# Side-chain edits at the interface of a nanobody and a DUF7674 protein

The starting design is a 121-residue nanobody (VHH) modelled against a largely helical surface of its target, a DUF7674 domain-containing protein from Paenibacillaceae.

Target sequence: MDYEELINYLLIQFPSLKEEYLENEHMHGLPHCVYETILVPEIEVWCKTKNDNNLVKLSDFLEELLLSDDSKIKEVVNVSVLEPIVLGSKDIIPYLSRHLHEVSQQELDYWQKRYSINDN

Starting design: QVQLQESGGGLVQAGGSLRLSCAASGTIDSIVYSGWYRQAPGKEREFVAAILRSGITDYADSVKGRFTISRDNAKNTVYLQMNSLKPEDTAVYYCAVLVRVPGVRFGKIYWGQGTQVTVSS

Co-folded model of the target and the binder:
Amino acid sequence: MDYEELINYLLIQFPSLKEEYLENEHMHGLPHCVYETILVPEIEVWCKTKNDNNLVKLSDFLEELLLSDDSKIKEVVNVSVLEPIVLGSKDIIPYLSRHLHEVSQQELDYWQKRYSINDN
Amino acid sequence: QVQLQESGGGLVQAGGSLRLSCAASGTIDSIVYSGWYRQAPGKEREFVAAILRSGITDYADSVKGRFTISRDNAKNTVYLQMNSLKPEDTAVYYCAVLVRVPGVRFGKIYWGQGTQVTVSS
């Protein structure tokens, strides 16, 4: 799986996102933008509504991406999914963490520590 | 509300360089990314370059290695340095910013008025 396939991969895993993606042409071909503006709000909704089926799919999906040999794929997950959650959606983190696999949780922990160090 | 002011376009010979500027004002705290798009006569608008709030950059294949996007956070200004210009780069260049809006799933995109770039052979 390549960086250029990240948008297609997302839409295959979560087909309900496809119609709005196609209607927002300014995002076409921009994986960072799509993940931060489409996927992150859905994660927030799934956590708030306790949609465990989608959160299980999400956790498997994120772990697969973070195990990729392609550093650009790992960068999208870290910078355009996990970091935005830590910066703007801290209230969902306890529920999200119940579902995350080992590598995803390690990366989320990194971002939480990075933005909490200044509180010491 | 975000207002964008572009500058730096003009006429240049093939092989030359131009630097575009886009100054943003208004409610700019929620910008997810800033970028440049272009539209040639008779063609659809196409992506050129973007810079994310994190500093990560992305480019269309047709401009990689020739164009560089950068940002001055103190001035809220995004730049597009265009080197090795070709006649096919002739277009109106638009600055765009994507702002995350609570309750709006894809955020909101704001567009500048456009600046003409003309590359003569």
């Amino acid at each position: 799986m390549d960086y250029e396939e990240l948008i297609n991969y997302l839409l295959i895993q979560f087909p309900s996102l496809k119609e709005e993606y196609l209607e927002n042409e300014h995002m076409h071909g921009l994986p960072h933008c799509v993940y931060e503006t489409i996927l992150v709000p859905e994660i927030e909704v799934w956590c708030k509504t306790k949609n465990d089926n989608n959160l299980v799919k999400l956790s498997d999906f994120l772990e697969e991406l973070l195990l990729s040999d392609d550093s650009k794929i790992k960068e999208v997950v870290n910078v355009s999914v996990l970091e935005p959650i830590v910066l703007g959606s801290k209230d969902i983190i306890p529920y999200l963490s119940r579902h995350l696999h080992e590598v995803s949780q390690q990366e989320l922990d990194y971002w939480q520590k990075r933005y909490s160090i200044n509180d010491n | 509300q975000v207002q964008l002011q572009e500058s730096g376009g003009g006429l240049v010979q093939a092989g030359g360089s131009l630097r575009l500027s886009c100054a943003a004002s208004g409610t700019i705290d929620s910008i997810v990314y800033s970028g440049w798009y272009r539209q040639a006569p008779g063609k659809e608008r196409e992506f050129v370059a973007a810079i994310l709030r994190s500093g990560i950059t992305d480019y269309a294949d047709s401009v990689k290695g020739r164009f560089t996007i950068s940002r001055d956070n103190a001035k809220n200004t995004v730049y597009l340095q265009m080197n090795s210009l070709k006649p096919e780069d002739t277009a109106v260049y638009y600055c765009a910013v994507l702002v995350r809006v609570p309750g709006v799933r894809f955020g909101k995109i704001y567009w500048g008025q456009g600046t003409q770039v003309t590359v003569s052979s």

Residues are numbered sequentially along each chain, not by an antibody scheme. In the binder's CDR1, V32 rests on target E36 and T37, and Y33 on target C33. In CDR2, L52 and I56 meet target H32, while R53 forms salt bridges with target E36 and E83. CDR3 places L98 on target T37, I109 on target H26 and F106 near target E20 and I38, with R100 and R105 pairing with target glutamates. Framework residues Y37 and F47 cover target H26 and L30, respectively.

All structures and effects on binding described here are computational predictions, not measurements.

## 1. Mutant Y33Q

Y33Q gives a large loss in predicted affinity. The binder's tyrosine lies against target C33, whereas with glutamine the complex cannot be modelled reliably. In this setting, the ring may supply packing that a flexible amide cannot replace. The starting design is kept.

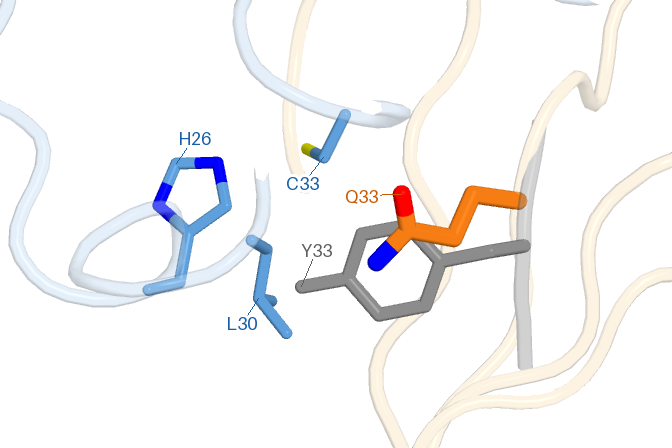
Y33Q, with the old side chain in gray, the new one in orange, and target H26, L30 and C33 in blue. Here and below, any dashes link polar atoms that lie close in one sampled model; only those that persist from model to model count as bonds in the text.

## 2. Mutant R53K

R53K is expected to make the binder looser than the best design so far. Arginine bridges target E36 and E83, but lysine yields no dependable binding geometry and is rejected. Since the charge is conserved, the reach and broad hydrogen-bonding head of arginine probably matter.

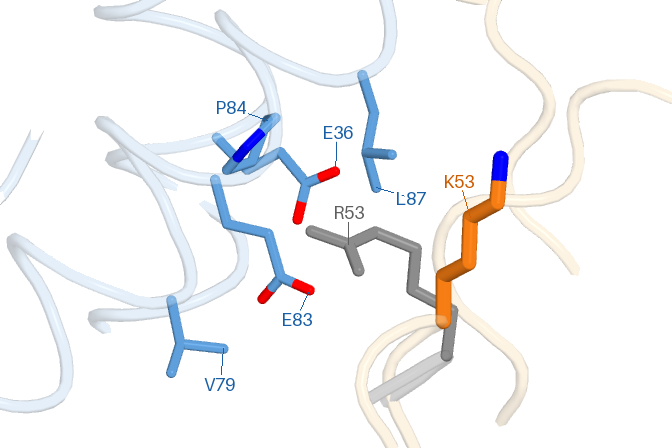
R53K beside target E36, V79 and E83.

## 3. Mutant R105H

With R105H, the binder is predicted to bind about as strongly as before. The salt bridges to target E20 and E42 become hydrogen bonds, and histidine also touches target P41. A polar partner may be enough for these glutamates, even without a full charge. The binder retains R105.

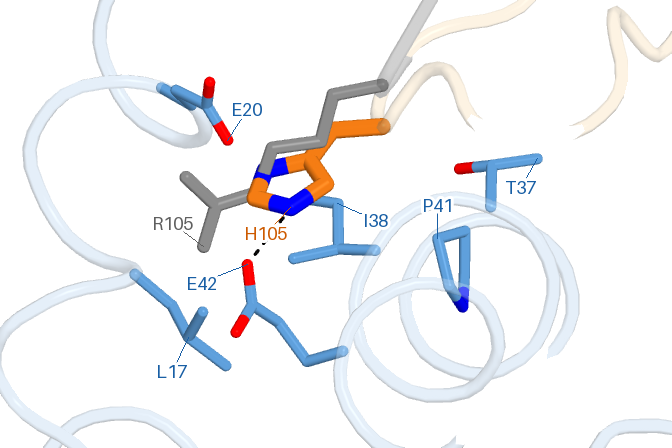
R105H among target E20, P41 and E42.

## 4. Mutant R53I

R53I brings a large drop in predicted affinity and is discarded. Isoleucine cannot reproduce the salt bridges to target E36 and E83, and the mutant finds no convincing placement. Together with the lysine result, this suggests that the acidic site needs both the charge and the shape of arginine.

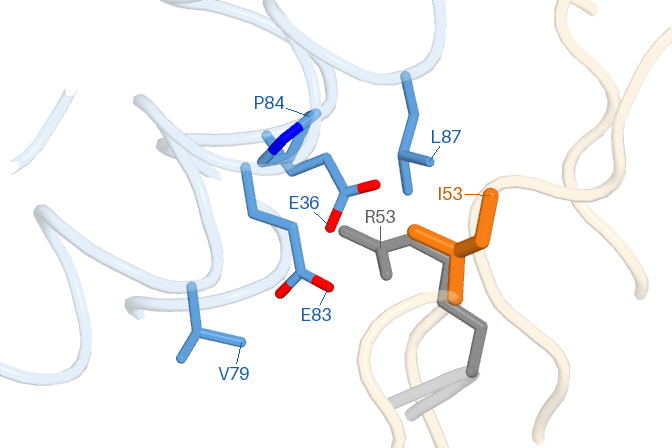
R53I near target E36, E83 and P84.

## 5. Mutant L98D

L98D is predicted to make a much tighter binder than the best design so far. Leucine leans on target T37, while aspartate hydrogen-bonds to target H26. New packing also appears between binder Y33 and target H26, binder L52 and target C33, and binder F106 and target P41. A short carboxylate suits a histidine partner and may let the surrounding loops settle closer. L98D is carried forward.

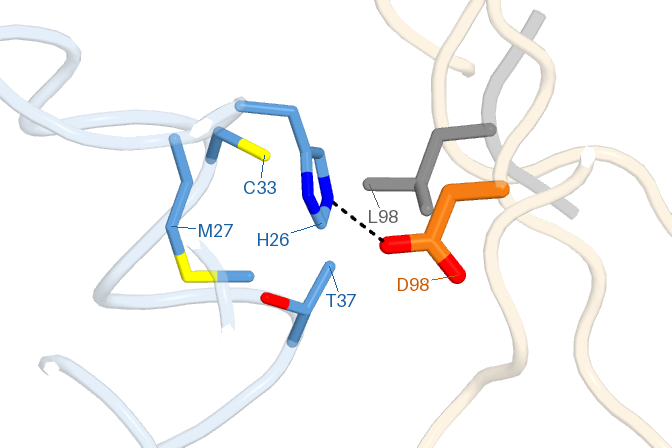
L98D with target H26, M27, C33 and T37.

## 6. Mutant D58I, F106R

Carrying D58I and F106R, the binder is computed to bind more weakly than the L98D design. Binder position 58 shifts its contact from target L30 to H32. Binder F106, by now lying against target E20, I38, P41 and E42, gives way to an arginine that keeps E20 and forms a salt bridge with E42 but leaves I38 and P41.

Binder R105 gains target V45, but binder Y33, L52 and I56 all lose packing. The lost nonpolar contact may outweigh the new charge pair, although the edits cannot be judged separately. Neither is kept.

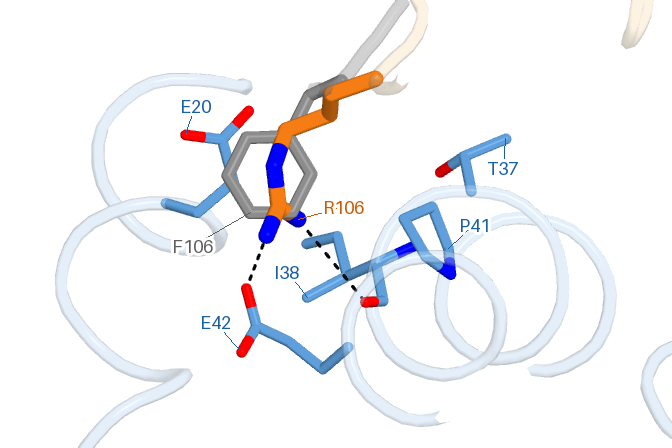
F106R facing target E20, I38, P41 and E42.

## 7. Mutant F106N

F106N causes a steep fall in predicted affinity. The phenyl ring spans target I38, P41 and the neighbouring glutamates, and with asparagine no trustworthy complex emerges. A small amide is probably a poor cover for this partly nonpolar patch, so binder F106 stays.

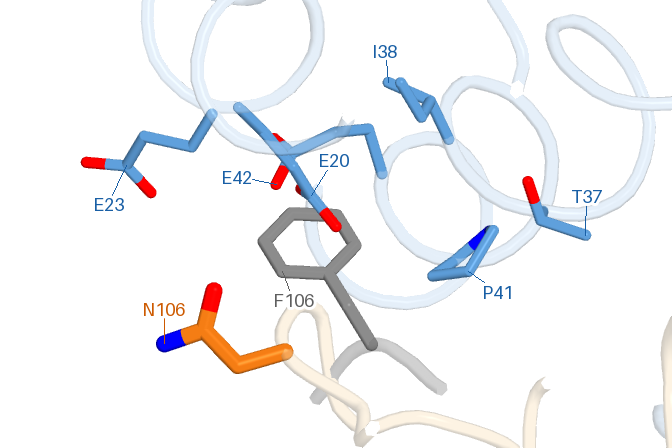
F106N beside target E20, I38 and P41.

## 8. Mutant L52Q, I56V

L52Q and I56V together are expected to make the binder far looser. Glutamine preserves the contacts with target H32 and C33. Valine still meets target H32 but no longer reaches E75 or V79, and binder R53 loses its salt bridge to target E83. The pair may unsettle CDR2 as a whole, and both edits are dropped.

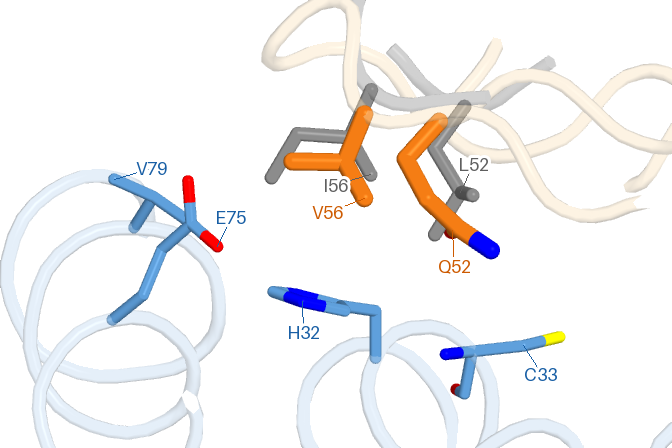
L52Q and I56V with target H32, C33, E75 and V79.

## 9. Mutant I109P

With I109P, predicted binding is much weaker than for the best design so far. Proline touches target H26 just as isoleucine does, but binder V32 parts from target E36, and binder R53 from target E83. These distant losses suggest that proline's constrained backbone alters how the nanobody sits. The binder keeps I109.

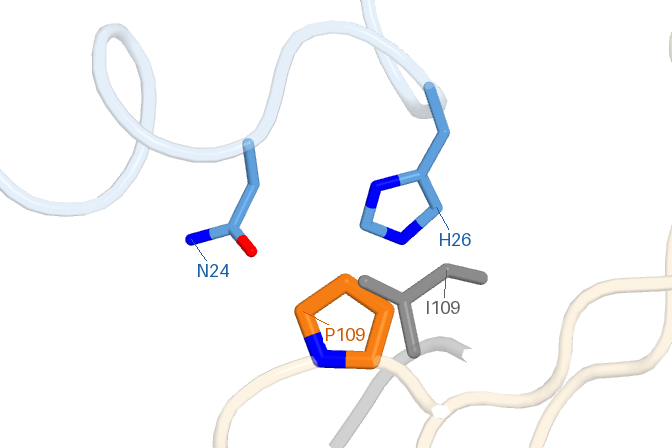
I109P next to target N24 and H26.

## 10. Mutant V32H

V32H lowers predicted affinity. The binder's valine fits against target E36 and T37; histidine keeps T37 and exchanges the packing on E36 for a hydrogen bond. The contacts do not clearly explain the loss, though the ring may be too bulky here. Valine is retained.

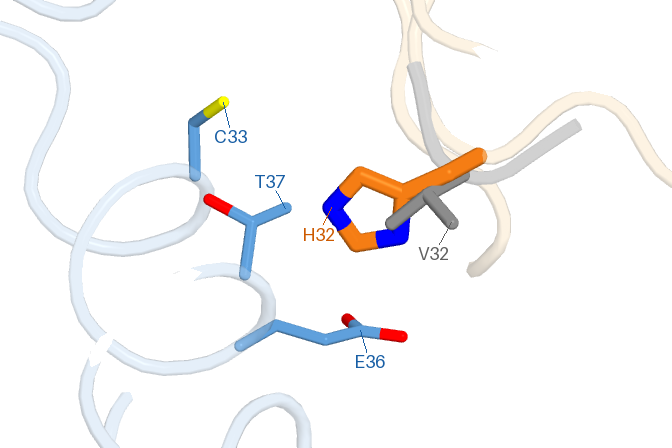
V32H against target C33, E36 and T37.

## 11. Mutant I56V, D98Q

I56V with D98Q is predicted to loosen the binder. Valine again loses target E75 and V79. Glutamine maintains the hydrogen bond to target H26 and adds contact with T37, while binder V32 leaves target E36. The smaller side chain at binder position 56, the missing charge at 98, or both could be responsible. Neither edit is adopted.

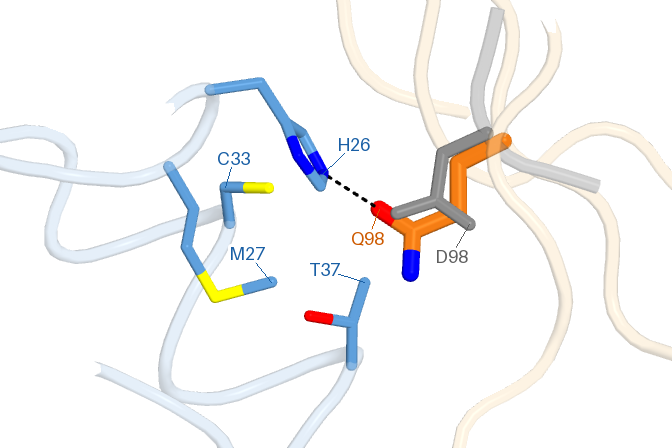
D98Q near target H26, C33 and T37.

## 12. Mutant L52Y

Bearing L52Y, the binder is modelled as binding more strongly than the best design so far. Tyrosine meets the same target residues as leucine, H32 and C33, and contact with target V79 passes from binder I56 to S54. A flat aromatic ring plausibly fits the target histidine better than a branched chain does. L52Y joins L98D.

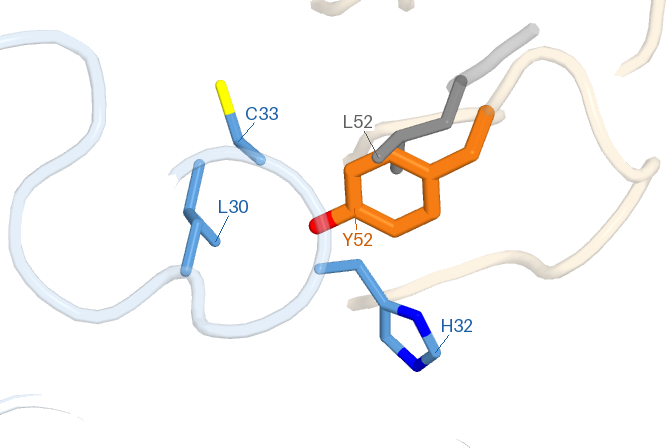
L52Y beside target L30, H32 and C33.

## 13. Mutant Y33Q

Y33Q, now made alongside L98D and L52Y, gives a gain in predicted affinity. Glutamine stays on target C33 but gives up the tyrosine's contact with target H26. Binder D98 now packs against that histidine, and binder R100 reaches target P41.

The same edit is strongly unfavorable in the starting design, so its effect depends on one or both of the intervening edits. Perhaps the ring becomes dispensable once binder D98 holds target H26. Y33Q is carried forward.

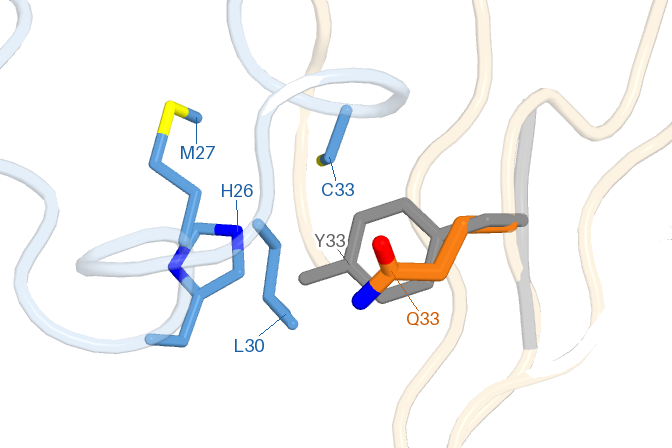
Y33Q among target H26, M27, L30 and C33.

## 14. Mutant R100Y, G107S

R100Y and G107S are expected to make a far looser binder. Tyrosine forfeits the arginine's salt bridge to target E44 and its packing on P41, finding no lasting contact in return. Serine, like glycine, only grazes target T37, and the nanobody shifts on the target. The lost charge pair is a plausible cause, but replacing glycine could also distort CDR3. Both edits are set aside.

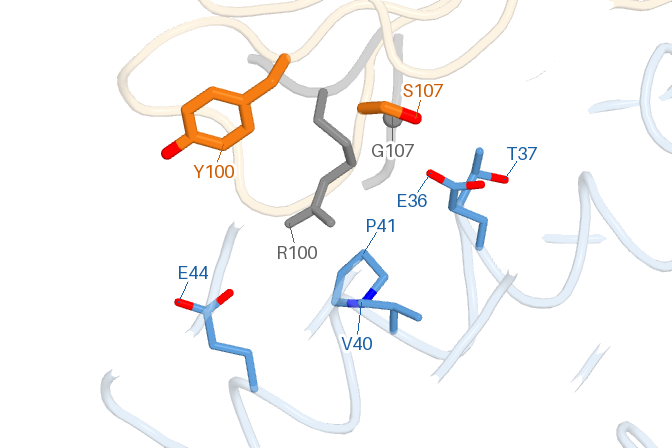
R100Y and G107S with target T37, P41 and E44.

## 15. Mutant D58E, I109V

With D58E and I109V, the binder is predicted to bind more strongly. Glutamate keeps the aspartate's contact with target L30 and extends to target Y3, packing against it and forming a hydrogen bond. Valine preserves the contact with target H26. The added reach at binder position 58 is the more visible explanation, although neither edit is tested alone. Both are kept.

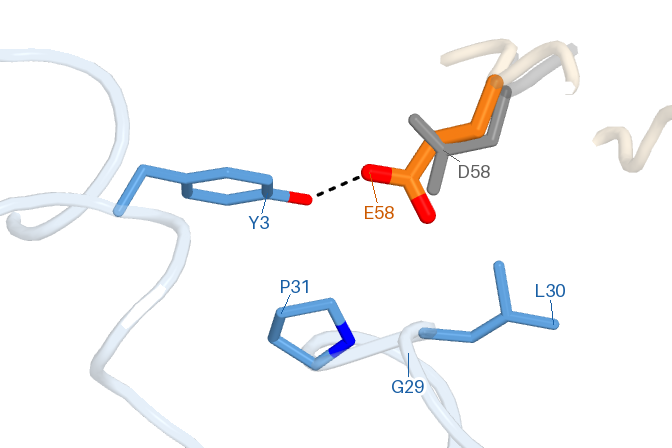
D58E near target Y3, L30 and P31.

## 16. Mutant I56S, V104Y

I56S with V104Y leaves predicted affinity about level. Serine trades the isoleucine's packing on target H32 and E75 for a hydrogen bond to E75, and binder Y52 loses target C33. Binder V104 only brushes target P41, and tyrosine there makes no consistent contact. The new hydrogen bond may offset the lost packing. The pair is not taken up.

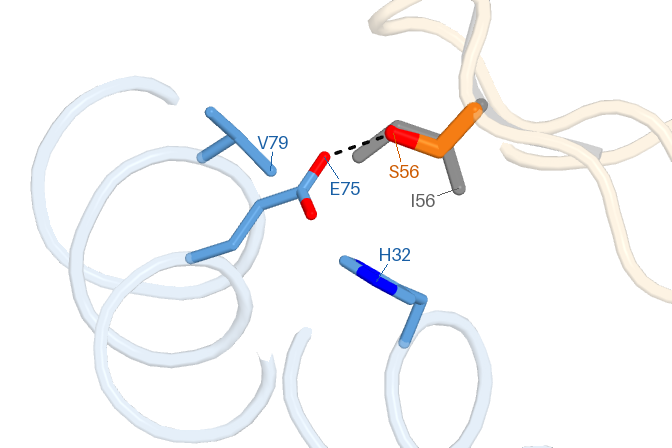
I56S facing target H32, E75 and V79.

## 17. Mutant S54P

S54P is predicted to make the binder neither tighter nor looser than the best design so far. Proline gives up the serine's contact with target V79. Binder Y52 takes over that contact and hydrogen-bonds to target E36 while leaving C33, and binder A50 meets target L30. These exchanges appear to cancel, and serine remains.

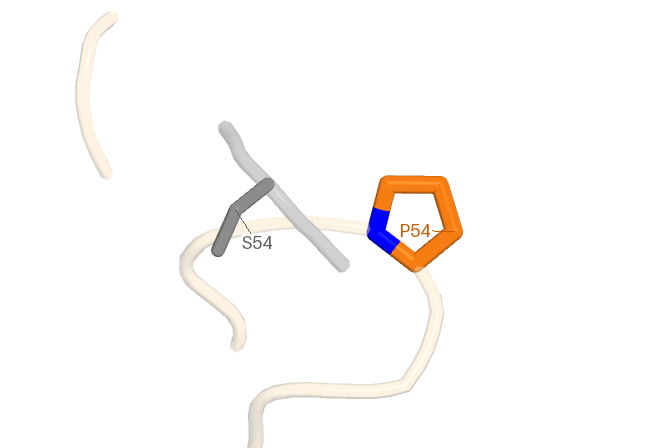
S54P, with the old binder laid onto the new pose and no target residue near enough to draw.

## The final design and what the target favors

The best design overall carries Y33Q, L52Y, D58E, L98D and I109V. Its interface is modelled with confidence, and its predicted binding is far stronger than that of the starting design.

Final design: QVQLQESGGGLVQAGGSLRLSCAASGTIDSIVQSGWYRQAPGKEREFVAAIYRSGITEYADSVKGRFTISRDNAKNTVYLQMNSLKPEDTAVYYCAVDVRVPGVRFGKVYWGQGTQVTVSS

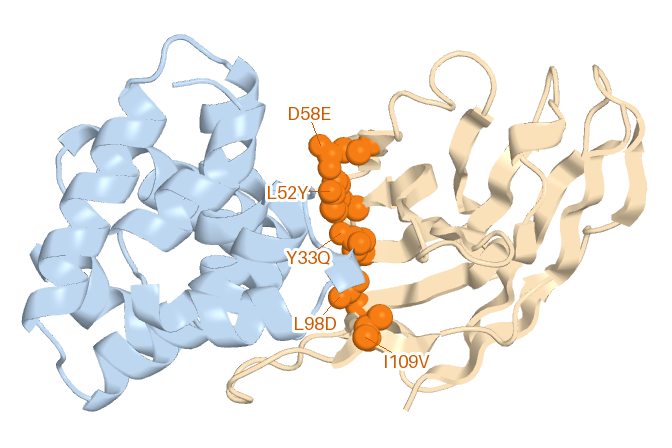
The final complex, with the target in pale blue, the binder in pale orange and the side chains that differ from the start as orange spheres.

The predictions favor a binder that answers the target's glutamates with well-placed arginines. The clearest case is binder R53, between target E36 and E83. Binder R100, opposite target E44, also appears important, though it is only changed in a paired edit. Binder position 105 is more permissive and accepts histidine.

Around target H26, H32 and C33, the preferred binder residues are aspartate at 98, tyrosine at 52 and, with those in place, glutamine at 33. Glutamate at binder position 58, reaching target Y3, is favored in combination with valine at 109. Elsewhere on the binder, the models prefer a compact valine at 32 and the aromatic ring of F106.

The binder edits to avoid, on these predictions, are lysine or isoleucine at 53, a small polar residue at 106, histidine at 32 and proline at 109. Valine at 56 is suspect, although it never appears alone, and serine there is tolerated in a mutant where it hydrogen-bonds to target E75. New polar contacts seem to serve this target best when the packing around them survives.